Designing a nanobody against a small nitrite reductase subunit

The starting design is a nanobody modelled against a Sphingobacterium protein annotated as a nitrite reductase (NADH) small subunit or 3-phenylpropionate/trans-cinnamate dioxygenase ferredoxin subunit. All structures and binding effects here are computed, not measured in a laboratory.

Target sequence: MEWHKVPVKIDESRNYVKALHVAGKKLCLISENGVISVTSSRCPHAGADLTKGWCEGGKLICPFHRHRFNIETGAGDEQQHNYIRVYPLKKENGDYYIGIDKSLWNKIFG

Starting nanobody: EVQLVESGGGVVQPGGSLRLSCVASRILSEYSRIAWYRQTPGNQRDWLATIYYDGSASYADSVKGRFTVSRDNAKNTVYLQMNSLRPEDTALYYCRDLLSSYWGQGTLVTVSS

Backbone model:
Amino acid sequence: MEWHKVPVKIDESRNYVKALHVAGKKLCLISENGVISVTSSRCPHAGADLTKGWCEGGKLICPFHRHRFNIETGAGDEQQHNYIRVYPLKKENGDYYIGIDKSLWNKIFG
Amino acid sequence: EVQLVESGGGVVQPGGSLRLSCVASRILSEYSRIAWYRQTPGNQRDWLATIYYDGSASYADSVKGRFTVSRDNAKNTVYLQMNSLRPEDTALYYCRDLLSSYWGQGTLVTVSS
């Protein structure tokens, strides 16, 4: 697990879905009713950009086909049989960090 | 799953103060985010504040400046200090570890003149 500093301030007092660029990745930053979540940005159904979606009832809604994902677990609704990745988040010395596992490719080529 | 037990609710006059406690069933993870919510009948639970393991905290606009969250990691306990209470603060108050799906029974706060 490698911890990468989030380069922006996270506002927990507002609801939003937006893009987050960290460690060379485009990720999805979500805030809803006090829950902060960082997820993968591509919908596994058709590759839509989840950062253009919205959140309601604790679910991130894909803008293309309305697939729904739990923002805490990443699990899709039962009939979807899919999921998105949720990244670990911590706060340390006033800064936010996300946890990213080394990819197999980084281990091989690094 | 971490379970949290709320306590310290009661009846208080407008303008009064009250401190709620939130005791965890096991040692909280260094990744824990402990949040306070409140709920009135027929409504969703509303977020009030979150505290991180390092003691830093954030607040909803509705309670900023009146409520303070703190934690004692050695006692596995989180506190919510509520000052300048108003009748609209009357609610069932919950604390939750955001790593867990557990909801306790809550503790009732009644603010009445």

Numbering runs sequentially along each chain, without an antibody scheme. The nanobody's framework residues Y37, R45 and W47 hydrogen-bond to target N33, and W47 also lies against target E12, S13 and G34. In CDR1, Y31 rests on target W3 and K90, and R33 bonds to the target's I36 backbone.

In CDR2, Y52 and S58 hydrogen-bond to target E12, Y52 and S56 lean on target K91, and D54 bonds to the target's N93 backbone. R96 in CDR3 forms a salt bridge with target E72. Each step mutates the best design so far and is compared with it.

Q: What does D54R/S58R do in CDR2?

A: It brings a large predicted loss. The variant has no reliable placement, so its contacts are unknown. Long, positive arginines replace the groups that bonded to target N93 and E12, and may be poorly suited to sites near target K91.

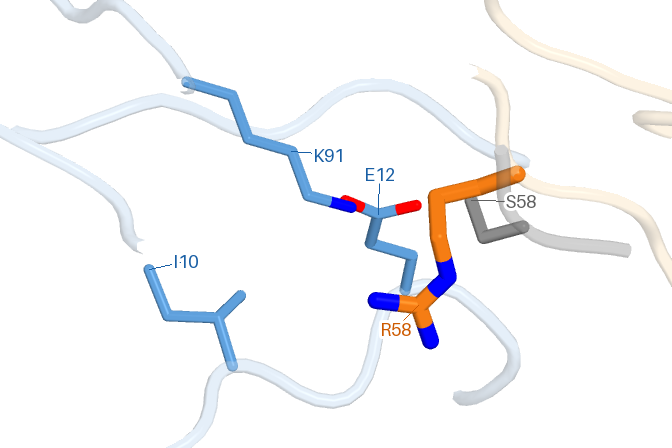
S58R near target I10, E12 and K91, with the old side chain gray, the new one orange and target residues blue. Only one of the repeated predictions is pictured each time, with dashes for its possible hydrogen bonds; the text counts only contacts that most of the models share.

Q: What about Y31F in CDR1 with T50K in CDR2?

A: The pair is predicted to bind much worse, and its pose is uncertain. Phenylalanine keeps the ring that lay on target W3, whereas lysine is far longer than T50, which only grazed target E12 and G34. Crowding at position 50 is a plausible cause, though neither mutation is tested alone.

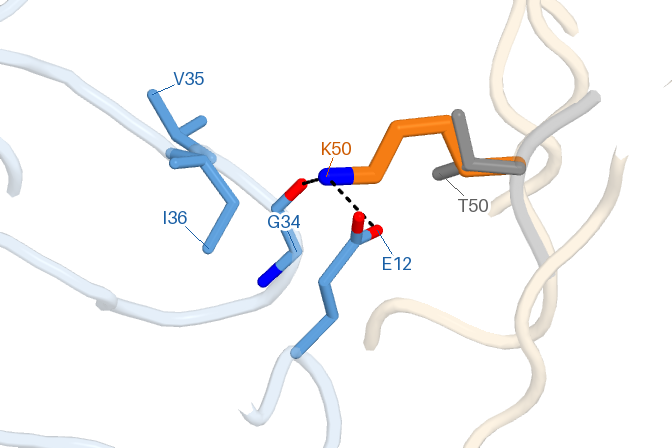
T50K beside target E12, G34, V35 and I36.

Q: How does D54Y/S56D in CDR2 fare?

A: This is a predicted gain, and it becomes the best design so far. Y54 gives up the aspartate's bond to the target's N93 backbone and settles against target E92. D56 keeps the serine's contact with target K91, adds E92, and hydrogen-bonds to the backbone of N93 and G94.

The acid has in effect moved to a place where it may meet this loop's backbone amides better, although the credit belongs to the pair. Nearby, S58 gains a bond to target K91, Y31 leaves target K90, and Y52 trades target Y96 for K90.

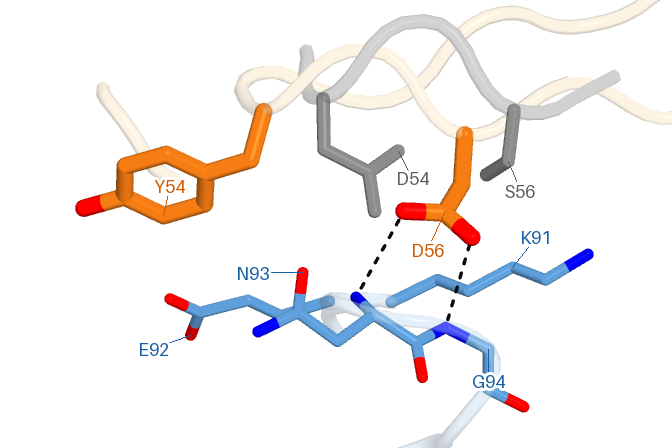
D54Y/S56D with target K91, E92, N93 and G94.

Q: What follows from Y31V in CDR1 and Y59L in CDR2?

A: Predicted binding is about the same, so neither is adopted. Valine still rests on target W3, suggesting that a ring is not essential there, while leucine loses Y59's faint contact with target S13. The binder's E30 gains a salt bridge to target K90, but D56 leaves target E92 and S58 loses its bond to target K91.

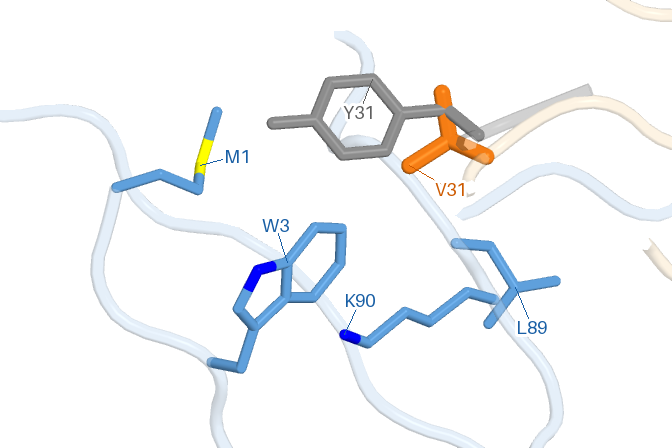
Y31V near target M1, W3, L89 and K90.

Q: What happens with R96G/L98F in CDR3?

A: A large loss is predicted, with no dependable pose. Glycine cannot make R96's salt bridge to target E72. Phenylalanine also adds bulk where L98 only brushed target G34, V35 and E72, so either mutation could be responsible.

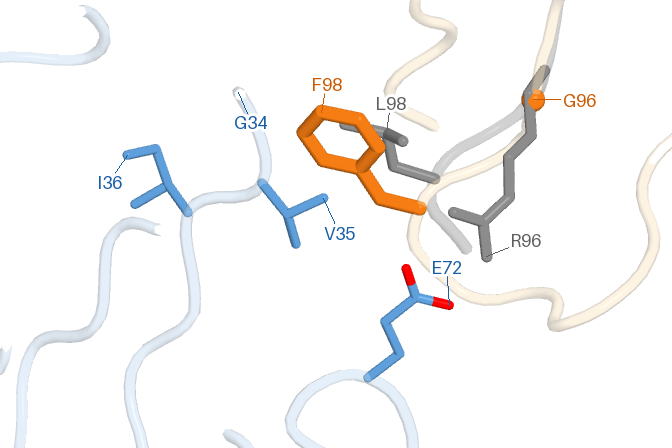
R96G/L98F with target G34, V35, I36 and E72.

Q: And Y52D in CDR2 with L98M in CDR3?

A: This variant is predicted to bind far worse and cannot be placed reliably. Y52 bonded to target E12 and lay against K90 and K91. Aspartate removes that broad surface and brings a negative charge toward E12, which seems more disruptive than exchanging one hydrophobic side chain for another at 98.

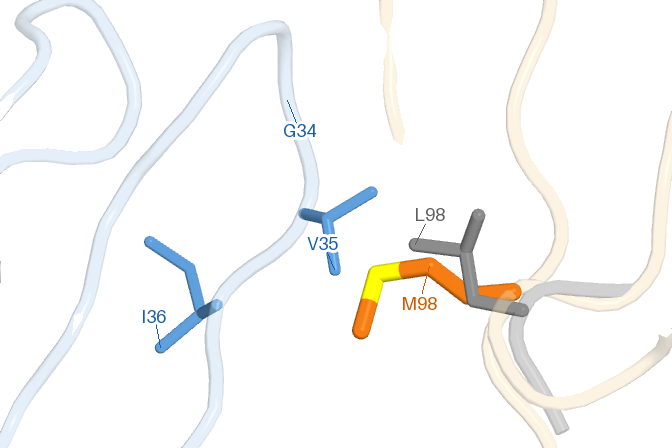
L98M near target G34, V35 and I36, with the variant laid onto the earlier design's pose.

Q: What is the effect of Y54F/S58E in CDR2?

A: The result is a large predicted loss and an unsettled pose. Phenylalanine retains the ring that met target E92. Glutamate replaces a small hydroxyl that bonded to both target E12 and K91, and although it could suit the lysine, it may be repelled by E12.

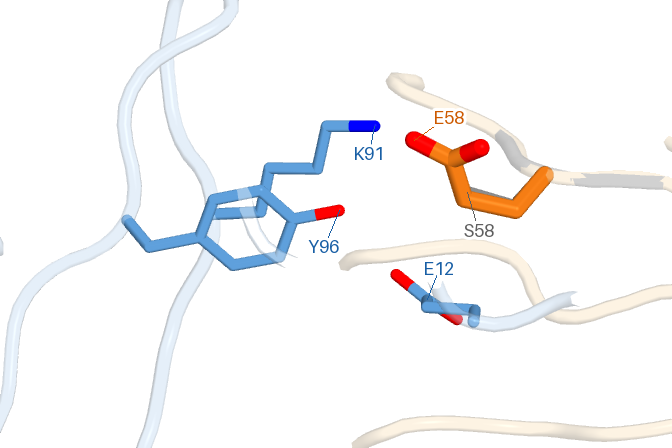
S58E near target E12, K91 and Y96, with the variant overlaid on the earlier design's pose.

Q: How about Y52F/Y54D, also in CDR2?

A: Predicted binding is much worse, and no clear pose emerges. F52 lacks the hydroxyl that can bond to target E12. D54 removes the ring from target E92 and puts a second acid near the binder's D56, so the cost cannot be assigned to the hydroxyl alone.

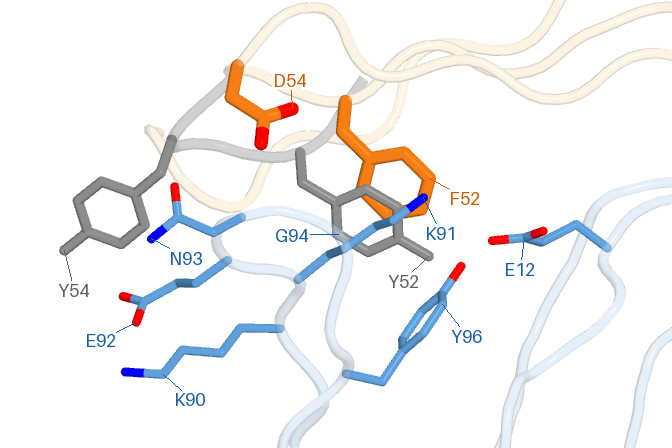
Y52F/Y54D with target E12 and the K90 to G94 stretch.

Q: What comes of Y31R in CDR1 with Y52Q in CDR2?

A: A large predicted loss follows, without a trustworthy pose. Arginine replaces the ring on target W3 and adds positive charge near target K90. Glutamine can hydrogen-bond, but probably cannot cover target K90 and K91 as tyrosine did.

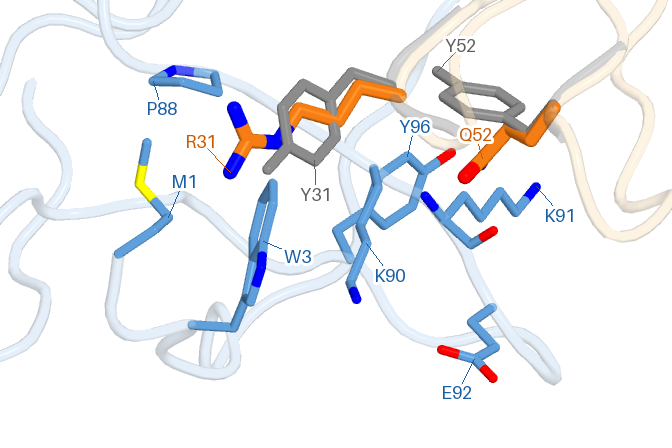
Y31R/Y52Q near target W3, K90 and K91, with the variant laid onto the earlier design's pose.

Q: How does CDR2 respond to Y52L/D56G?

A: The design is predicted to bind much worse, and its placement is unclear. Leucine offers no side-chain hydrogen bond to target E12, and glycine removes the carboxylate that met the target's N93 and G94 backbone. Both likely anchors go at once.

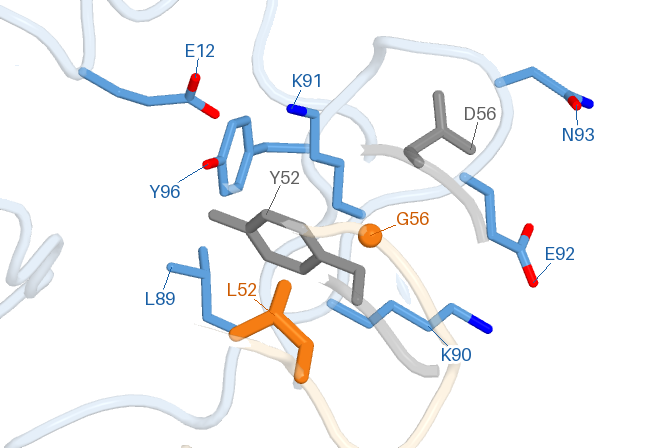
Y52L/D56G near target E12, K90, K91, E92 and N93.

Q: What about Y52R in CDR2 with R96D in CDR3?

A: The predicted loss is large, with no credible pose. R52 might pair with target E12, but it would also lie near target K90 and K91. D96 turns the opposite charges of the salt bridge with target E72 into like ones.

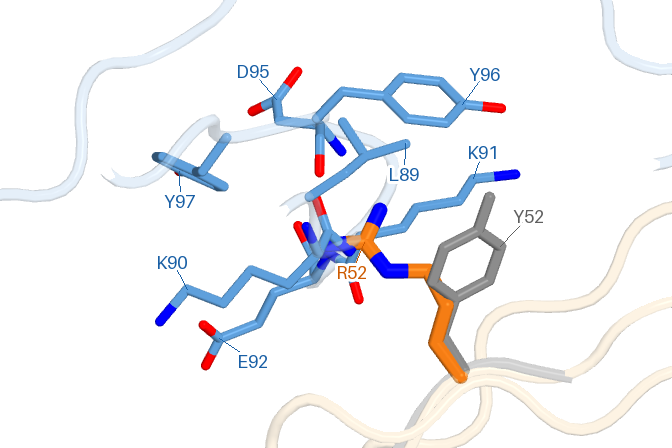
Y52R near target K90, K91, E92 and Y96, with the variant superimposed on the earlier design's pose.

Q: What do Y59F in CDR2 and S101G in CDR3 do?

A: Together they are predicted to bind better, giving a new best design so far. F59 grazes target S13 just as tyrosine did, and G101 comes faintly into contact with target E72, where serine had no lasting contact. The binder's R33 loses a contact with target L89. These small shifts do not explain the gain.

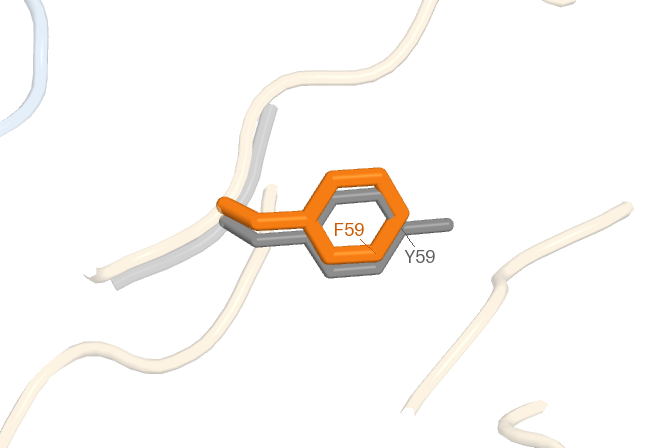
Y59F, with no target residue close enough to be drawn.

Q: How does Y52L in CDR2 fare with R96E in CDR3?

A: It gives a large predicted loss and no stable placement. Leucine again removes the ring and hydroxyl that engaged target E12, K90 and K91. Glutamate reaches farther than aspartate, but still offers target E72 a like charge.

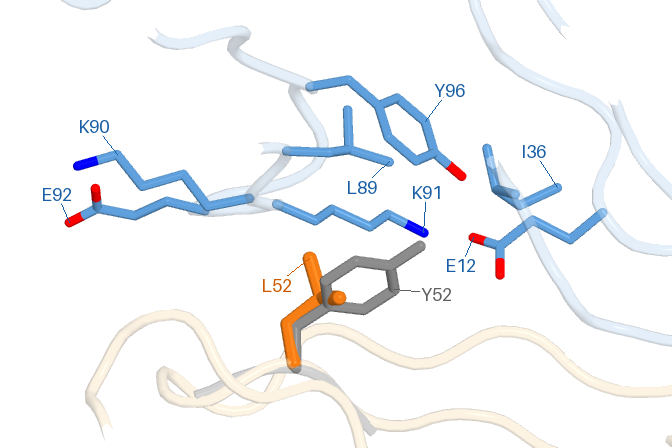
Y52L near target E12, K90 and K91, with the variant laid onto the earlier design's pose.

Q: What happens with Y31W in CDR1 and D56S in CDR2?

A: Binding is predicted to be far worse, with the pose in doubt. Tryptophan may be too bulky against target W3. Restoring serine at 56 removes the carboxylate from the target's N93 and G94 backbone, and the outcome fits a role for D56 without isolating it.

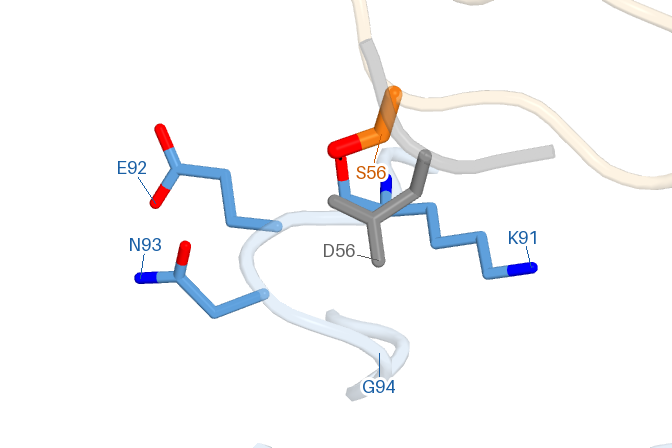
D56S with target K91, E92, N93 and G94.

Q: And T50H in CDR2 with G101R in CDR3?

A: The pair brings a large predicted loss. Both residues move from faint to closer contact: H50 hydrogen-bonds to target E12, and R101 lies against target E72. The binder's D61 also gains a salt bridge to target R14.

However, W47 leaves target E12, D56 leaves target E92, and S58 loses its bond to target K91. The larger side chains may displace contacts worth more than those they add.

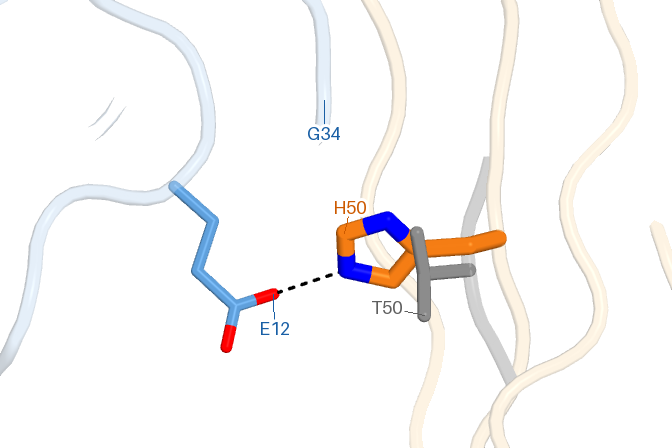
T50H beside target E12 and G34.

Q: What does Y52H/S58G do in CDR2?

A: It is predicted to bind much worse and yields no convincing pose. Histidine is aromatic and polar, but may be too short to reach target E12 as tyrosine did. Glycine removes the serine hydroxyl that linked target E12 and K91.

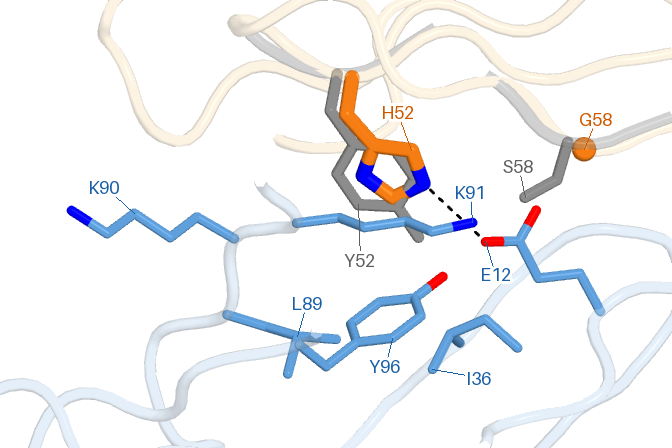
Y52H/S58G near target E12, K90, K91 and Y96.

Q: What follows from E30R in CDR1 with Y54D in CDR2?

A: A large loss is predicted. In the best design so far, E30 forms a salt bridge with target K90, and arginine puts a like charge there instead, which probably repels. D54 trades the ring's contact with target E92 for its original bond to the target's N93 backbone.

D56 gains a salt bridge to target K91 but loses its N93 bond and E92 contact, suggesting that the two aspartates compete. Y52 also shifts from target K90 to Y96.

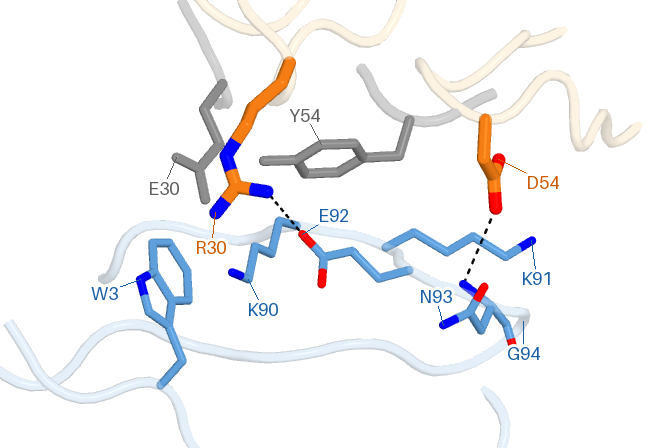
E30R/Y54D with target W3 and the K90 to G94 stretch.

The best design overall carries D54Y/S56D/Y59F/S101G. It is predicted to bind far better than the start, with moderate confidence in the modelled interface.

Final nanobody: EVQLVESGGGVVQPGGSLRLSCVASRILSEYSRIAWYRQTPGNQRDWLATIYYYGDASFADSVKGRFTVSRDNAKNTVYLQMNSLRPEDTALYYCRDLLSGYWGQGTLVTVSS

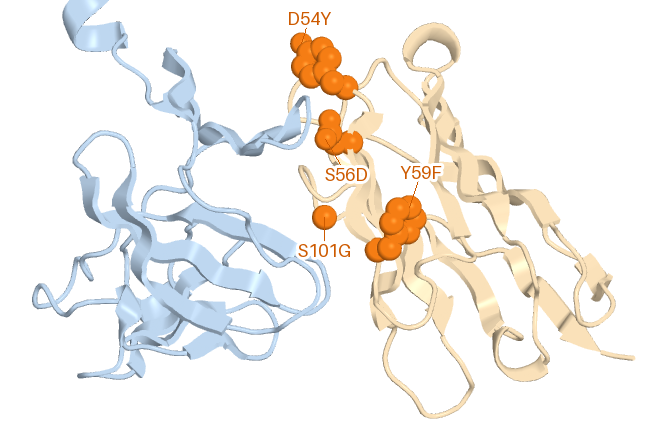
The whole final complex, with the target pale blue, the binder pale orange and side chains that differ from the start as orange spheres.

Q: What does this target want from a binder?

A: The predictions favor a CDR2 that bridges target E12 and the K90 to G94 stretch. That means tyrosine at 52, a small hydroxyl at 58, and a ring at 54 paired with aspartate at 56 to meet the loop backbone. Every replacement of Y52 or S58 comes with a large predicted loss, though always alongside another mutation.

Around this core, they favor an acid at 30 facing target K90, arginine at 96 facing target E72, and tyrosine or valine at 31 against target W3. Binder R33, Y37, R45 and W47 hold the target's N33 to I36 segment but are never varied. F59 and G101 are favored together, for unclear reasons.

The predictions argue against like charges facing target E12, E72 or K90, acids at both 54 and 56, and long or bulky side chains at 50 and 58. Added contacts do not guarantee a predicted gain, especially when established ones are lost.